Q: The target is an acyl-CoA thioesterase from Sphingomonas: MSLDNLSRRASNRPAVRERRLERIMARNQFWMTERIRVRFTEVDRQSIVQNGAYFTYFSVALNEYFRALPFDRDGENPGAGFHVVSAEIQYRAPLRFDELFDIGARISRVGRSSFTMAYEIFRADGEDAIITGSQVWVNTDQTTRKATPLPDSFRDRVAAAEKQNVEFA

The starting design is a 71-residue minibinder: MDEVYDFIEEHKSVFDELIAEFREHSPNFTVSVSIDEDGFIVVEVRSDDGRRVVVRYDYALGKFDIYTEED

Computed backbone of the complex, before any changes:
Amino acid sequence: MSLDNLSRRASNRPAVRERRLERIMARNQFWMTERIRVRFTEVDRQSIVQNGAYFTYFSVALNEYFRALPFDRDGENPGAGFHVVSAEIQYRAPLRFDELFDIGARISRVGRSSFTMAYEIFRADGEDAIITGSQVWVNTDQTTRKATPLPDSFRDRVAAAEKQNVEFA
Amino acid sequence: MDEVYDFIEEHKSVFDELIAEFREHSPNFTVSVSIDEDGFIVVEVRSDDGRRVVVRYDYALGKFDIYTEED
């Protein structure tokens, strides 16, 4: 079913957004990491984590990141206005069933209305990032659905937490 | 603006199929999902050996359009 929706076209492809490479960070440069165990439902028949399942791991790390770094003292859902406009994942080595791993999350860039999450996955006993990812998030007004500036409180808290590891544009 | 996140969650199995061919040929590959200038979801899979597949989701037909090229 899923591939029945594919059609093959000439090599004149649609425009693809230019990507900015995220700097790979050492494990100890992440102030926020989350330890996860690969579960049976996340793997394929070879007991390797399904490629799409890594986006769920990013969501777990994202939730824990903002749990540790709240930016709106009156809000209970700091991400209600945030929407992903692009996502990227690089696979270097797979995770397997029952393996323990750490995922680090950071904000690598803050623009006027957007910020970039960057993720790195490390085996529990490893120092090399085996999977990396990034997502560009945009703050939007829920009524108009237009991009709206990030609050100064958000920018201030990110600067304090990430220090020199974040770029402000 | 949720479209990218919702797309990824809804179509995880499609990502597995698109990526399977790249995994066989390269230990390193990148998947990017974004919205193009016309507002359609575009997925790019690129391996470190220069192979690239670009897939666009056609909302009108409910199908993926595949574009392949080599660098």

How does it sit?

A: The structures and binding outcomes here all come from a predictive model, not from measurement. The binder's first strand pairs with the target's strand from Ala87 to Tyr91. Its first helix lies against target Val84 to Ser86 and Phe55, its second meets Asn51 and Gly52, and its last strand follows the target's N-terminal loop.

Q: What does mutating the binder's isoleucine 19 to valine do?

A: Predicted binding is stronger, and this variant becomes the current lead. In the second helix, Ile19 touches target Asn51 and Tyr91, while the shorter valine keeps only Asn51. A smaller side chain may let the helix settle more comfortably, though the contacts show no obvious gain.

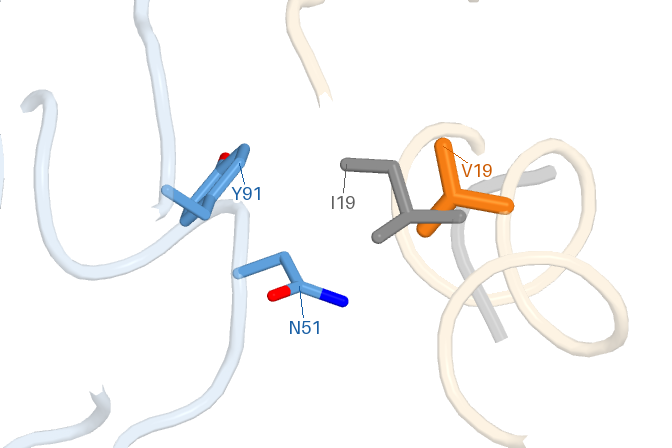
Isoleucine 19 to valine beside target Asn51 and Tyr91, with the old side chain gray, the new one orange and target residues blue. Dashes in these pictures mark polar contacts in a single prediction; the text goes by what most predictions agree on, which may be fewer bonds.

Q: What about tyrosine 5 to phenylalanine with valine 33 to phenylalanine?

A: The modelled interaction gets stronger, and both are carried forward. Tyr5, in the first helix, only grazes target Ser59, whereas Phe5 nestles against Phe55, Val84 and Trp137. In the first strand, Phe33 keeps valine's backbone hydrogen bond to target Ala87 and adds packing on Ala87 and Phe55. Both rings plausibly suit this hydrophobic patch, but the pose also shifts, and neither can take sole credit.

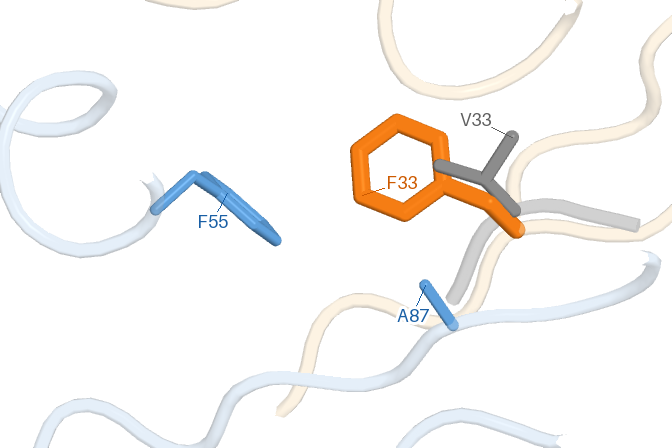
Valine 33 to phenylalanine, with target Phe55 and Ala87.

Q: And isoleucine 8 to tyrosine, in the first helix?

A: This is expected to be a weaker binder, so Ile8 stays. Tyrosine retains the contact with target Phe55 and hydrogen-bonds to Gly52's backbone, but binder Phe15 loses its packing on target Asn51, as does Phe33 on Ala87. The large ring may crowd its neighbours.

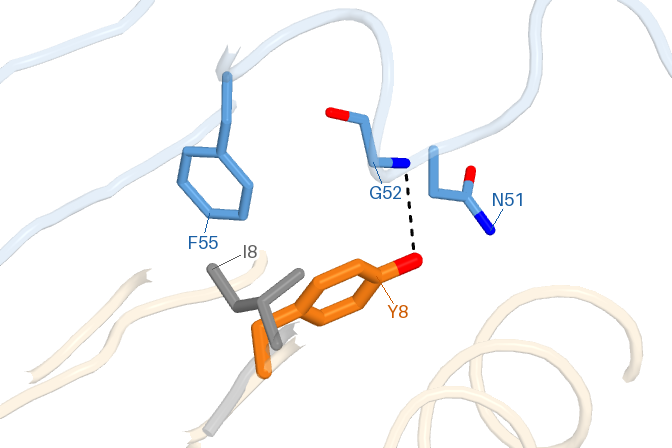
Isoleucine 8 to tyrosine, with target Asn51, Gly52 and Phe55.

Q: How does arginine 23 to lysine fare alongside phenylalanine 33 to tyrosine?

A: Predicted binding is far weaker, and the pair is dropped. In the lead, Arg23 of the second helix hydrogen-bonds to target Asn51, and Phe33 rests on Phe55 and Ala87. The variant has no reliable placement, so its contacts cannot be read. Burying a hydroxyl in the hydrophobic patch could be costly, but the lysine may contribute.

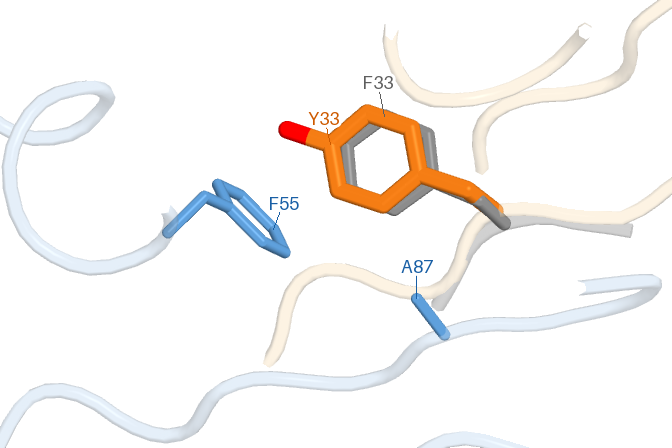
Phenylalanine 33 to tyrosine, with target Phe55 and Ala87.

Q: What happens with aspartate 16 to arginine and aspartate 71 to arginine?

A: The pair is predicted to diminish binding sharply and is not kept. Asp16, in the second helix, hydrogen-bonds to target Asn51, while arginine finds no lasting partner. Position 71, at the binder's tip, has no stable target contact either way, which makes position 16 the likelier cause.

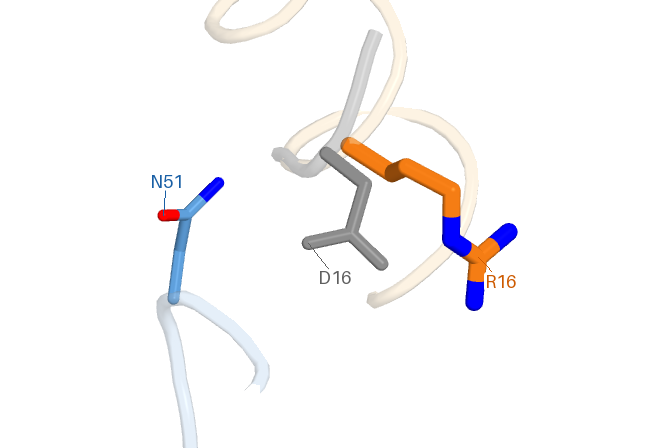
Aspartate 16 to arginine, with target Asn51.

Q: And arginine 23 to glutamine?

A: The modelled interaction gets weaker, so arginine remains. Glutamine still hydrogen-bonds to target Asn51, but binder Asp16 loses its own bond to that residue, and binder Leu18 leaves target Leu3. The second helix may sit differently against the target.

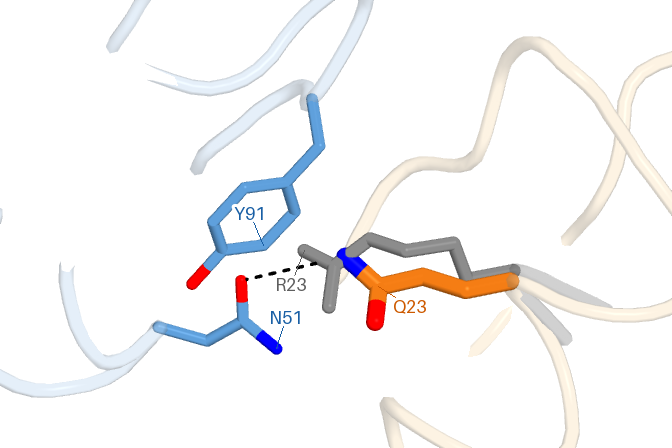
Arginine 23 to glutamine, with target Asn51 and Tyr91.

Q: What about aspartate 16 to isoleucine with glutamate 44 to arginine?

A: Expected binding is much weaker, and the lead stands. No dependable pose emerges. Isoleucine's side chain cannot replace Asp16's hydrogen bond to target Asn51. Glu44, in the second strand, only brushes target Val16, but reversing its charge near an arginine-rich target loop could also hurt.

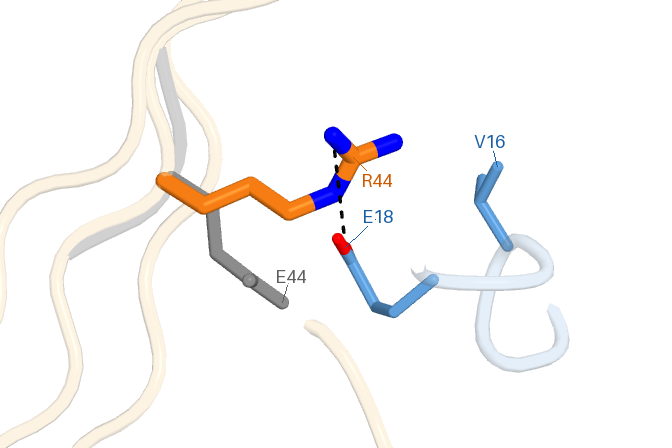
Glutamate 44 to arginine, with target Val16 and Glu18.

Q: What does phenylalanine 15 to tyrosine do?

A: It is predicted to boost binding and joins the lead. This second-helix ring still lies against target Asn51, and its added hydroxyl allows a hydrogen bond to Tyr91. Binder Val31 also gains packing on target Ile89. The hydroxyl probably helps because it finds a polar partner while the ring stays in place.

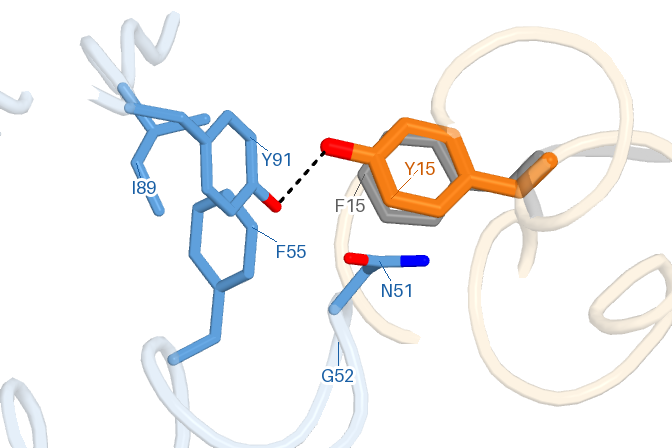
Phenylalanine 15 to tyrosine, with target Asn51, Gly52, Phe55, Ile89 and Tyr91.

Q: And valine 4 to isoleucine with phenylalanine 29 to valine?

A: A stronger binder is expected, and both mutations are retained. In the first helix, Val4 hardly reaches target Ala87, whereas the longer isoleucine contacts Val85 and Ser86. Val29 gives up the ring's packing on target Tyr91 but keeps the backbone hydrogen bond, and valine suits a strand. Either could be responsible, and the gain comes despite binder Asp16 losing a bond to target Asn51.

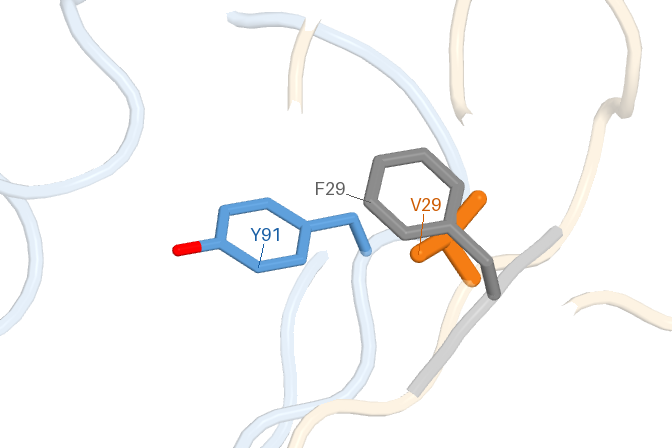
Phenylalanine 29 to valine, with target Tyr91.

Q: How about asparagine 28 to serine?

A: Predicted binding is about the same, so the lead keeps asparagine. In the first strand, Asn28 skims target Gln90, Tyr91 and Arg92, while serine hydrogen-bonds to Gln90. A bond at the interface's edge may do little more than replace one to water.

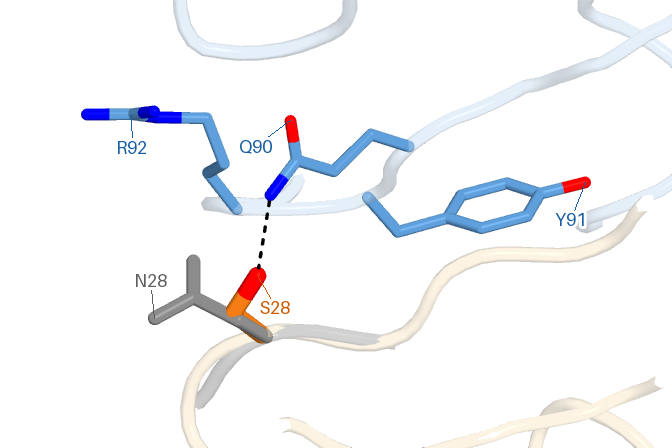
Asparagine 28 to serine, with target Gln90, Tyr91 and Arg92.

Q: And isoleucine 4 to tryptophan?

A: This weakens the modelled interaction, and Ile4 stays. Tryptophan adds target Val84 to the contacts with Val85 and Ser86, but binder Phe5 comes off target Trp137, and binder Lys12 off target Gly52. The bulky ring seems to gain contact at the expense of other positions.

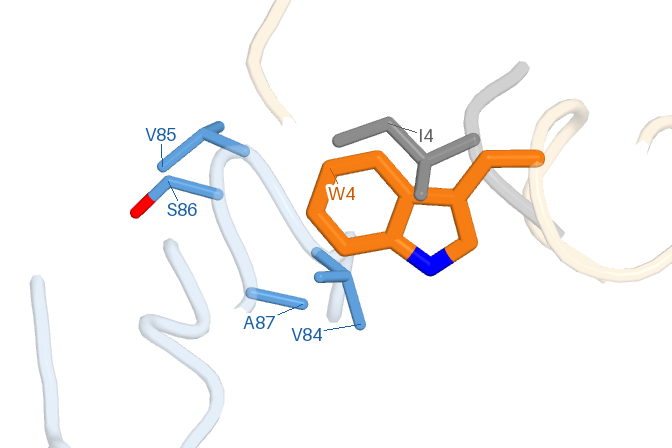
Isoleucine 4 to tryptophan, with target Val84, Val85, Ser86 and Ala87.

Q: What comes of lysine 12 to proline with isoleucine 66 to alanine?

A: Binding is predicted to be weaker, and the variant is set aside. Lys12, in the second helix, hydrogen-bonds to target Gln50 and touches Gly52; proline holds neither. Binder Asp16 also loses bonds to target Asn51. In the last strand, Ala66 trades packing on target Leu6 and a backbone bond to Ser7 for contact with Arg9. This variant alone cannot separate the two effects.

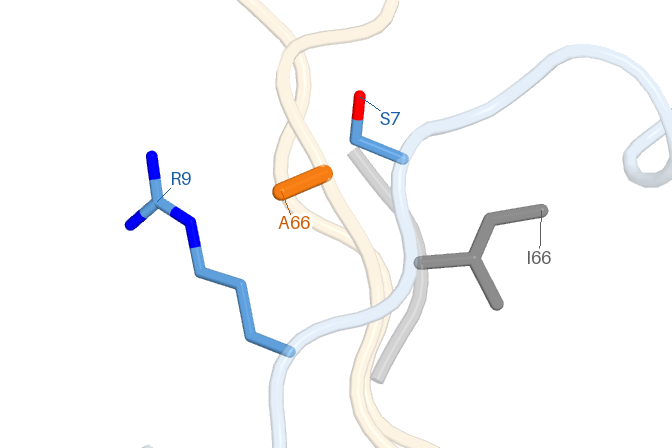
Isoleucine 66 to alanine, with target Ser7 and Arg9 and the old binder laid onto the new pose.

Q: What about phenylalanine 5 to isoleucine with aspartate 16 to arginine?

A: The modelled interaction gets far weaker, leaving the lead unchanged. Ile5 touches target Phe55 in place of Val84, Gln135 and Trp137. Asp16 bonds to the backbone of target Asn51 and Gly52, whereas arginine scarcely reaches Asn51. Those residues begin a helix, where exposed backbone amides generally welcome a negative charge. That could explain arginine's poor showing, though the lost ring may matter too.

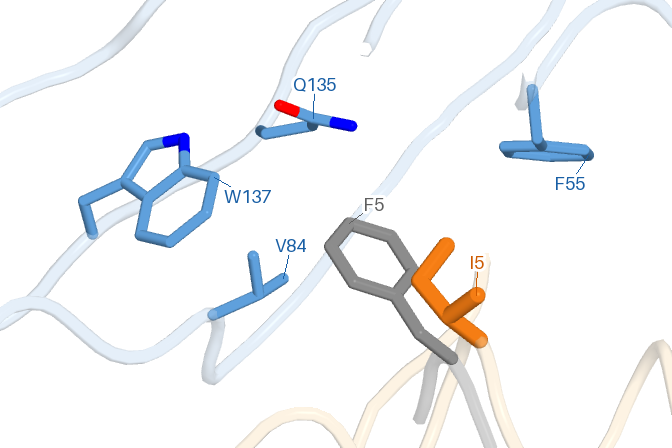
Phenylalanine 5 to isoleucine, with target Phe55, Val84, Gln135 and Trp137.

Q: And isoleucine 8 to leucine, asparagine 28 to serine and isoleucine 66 to alanine together?

A: Predicted binding is stronger, and all three enter the lead. Leu8 keeps the contact with target Phe55, and leucine generally favors helices. Ser28 bonds to target Gln90. Ala66 swaps target Leu6 and Ser7 for Arg9, while binder Tyr67 takes up Leu6. Binder Asp2 also gains a hydrogen bond to target His83, and binder Arg46 a salt bridge to Glu88. Serine alone made little difference, so the other mutations or the combination probably matter more.

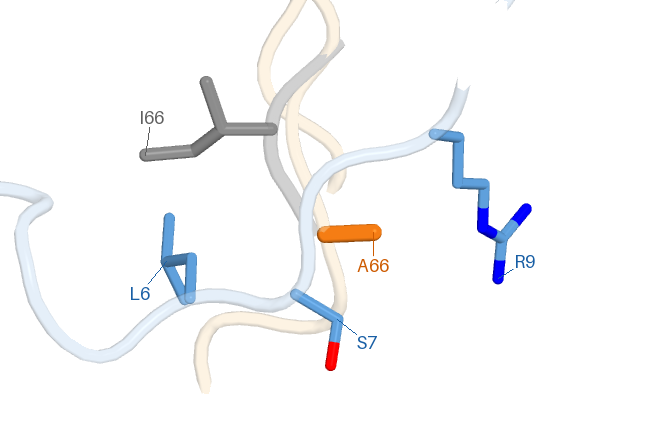
Isoleucine 66 to alanine, with target Leu6, Ser7 and Arg9.

Q: What does lysine 12 to proline do by itself?

A: It is predicted to diminish binding, so lysine is kept. The hydrogen bond to target Gln50 disappears, and binder Ala66 and Tyr67 lose packing on target Arg9 and Leu6. Proline cannot donate that bond and may distort the helix, which suggests it also hurt the earlier pairing with Ala66.

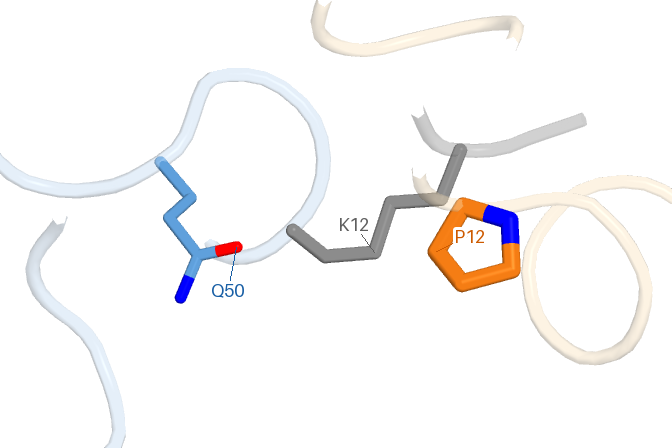
Lysine 12 to proline, with target Gln50.

Q: How about aspartate 2 to glutamate with leucine 8 to isoleucine?

A: This variant is expected to be a weaker binder and is not adopted. Asp2, just before the first helix, hydrogen-bonds to target His83 and Val84's backbone. The longer glutamate only grazes that stretch, perhaps overshooting it. Ile8 still contacts target Phe55, but it undoes part of the previous improvement, so it may share the blame.

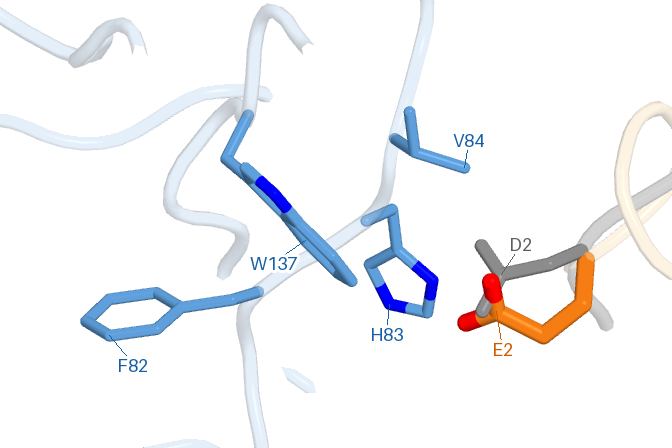
Aspartate 2 to glutamate, with target Phe82, His83, Val84 and Trp137.

Q: And arginine 23 to glutamine in the current lead?

A: Predicted binding is essentially unchanged, and arginine stays. Glutamine preserves the hydrogen bond to target Asn51 but gives up packing on Tyr91. The contacts do not explain why this mutation is tolerated here and was unfavorable earlier.

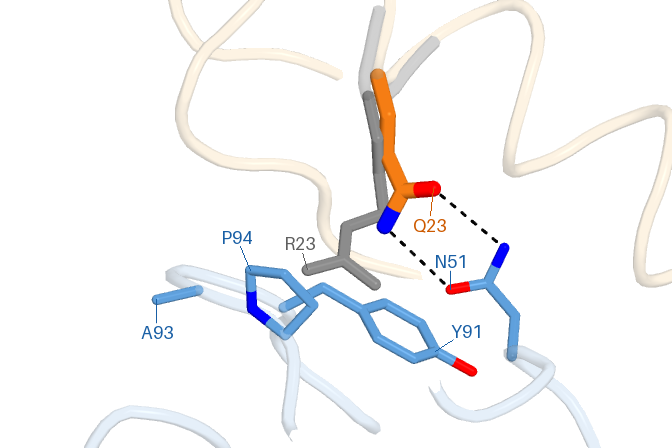
Arginine 23 to glutamine, with target Asn51, Tyr91, Ala93 and Pro94.

Q: What about arginine 23 to glutamate, phenylalanine 33 to tyrosine and glutamate 70 to serine?

A: The modelled interaction gets much weaker, and none is kept. The binder has no trustworthy pose. In the lead, Arg23 engages target Asn51 and Tyr91, Phe33 packs against Phe55 and Ala87, and Glu70 in the last strand hardly meets Arg13. Both variants with Tyr33 lose their pose, but both also replace Arg23, so the cause remains open.

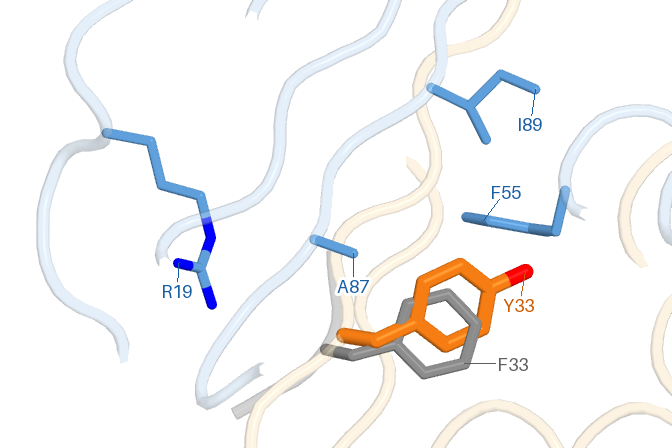
Phenylalanine 33 to tyrosine, with target Arg19, Phe55, Ala87 and Ile89.

Q: Which design is best overall?

A: The lead carrying Ile4, Phe5, Leu8, Tyr15, Val19, Ser28, Val29, Phe33 and Ala66. Its predicted binding is far stronger than the starting design's, and its interface is modelled with confidence.

Its sequence is: MDEIFDFLEEHKSVYDELVAEFREHSPSVTVSFSIDEDGFIVVEVRSDDGRRVVVRYDYALGKFDAYTEED

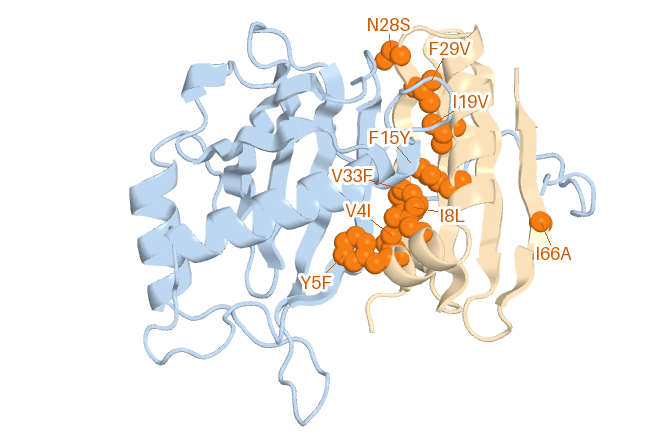
The final complex, with the target pale blue, the binder pale orange and side chains that differ from the start as orange spheres.

Q: What does this target want from a binder?

A: The predictions favor backbone pairing from binder positions 29, 31 and 33 to target Tyr91, Ile89 and Ala87, with the last strand lying along the target's N-terminal loop. Beside that pairing, they favor hydrophobic cover for target Phe55, Val84 and Trp137, supplied by binder Phe5, Leu8 and Phe33. Moderate bulk suits binder positions 4 and 19, which hold isoleucine and valine.

Around target Gln50, Asn51 and Tyr91, they favor hydrogen-bonding partners: binder Lys12, Tyr15, Asp16 and Arg23, although glutamine can serve at 23 in some backgrounds. Binder Asp2 appears well matched to target His83.

They disfavor tryptophan at binder position 4, tyrosine at 8 and proline at 12. Replacing Asp16 or putting tyrosine at 33 also looks risky, though those mutations appear only in combination with others.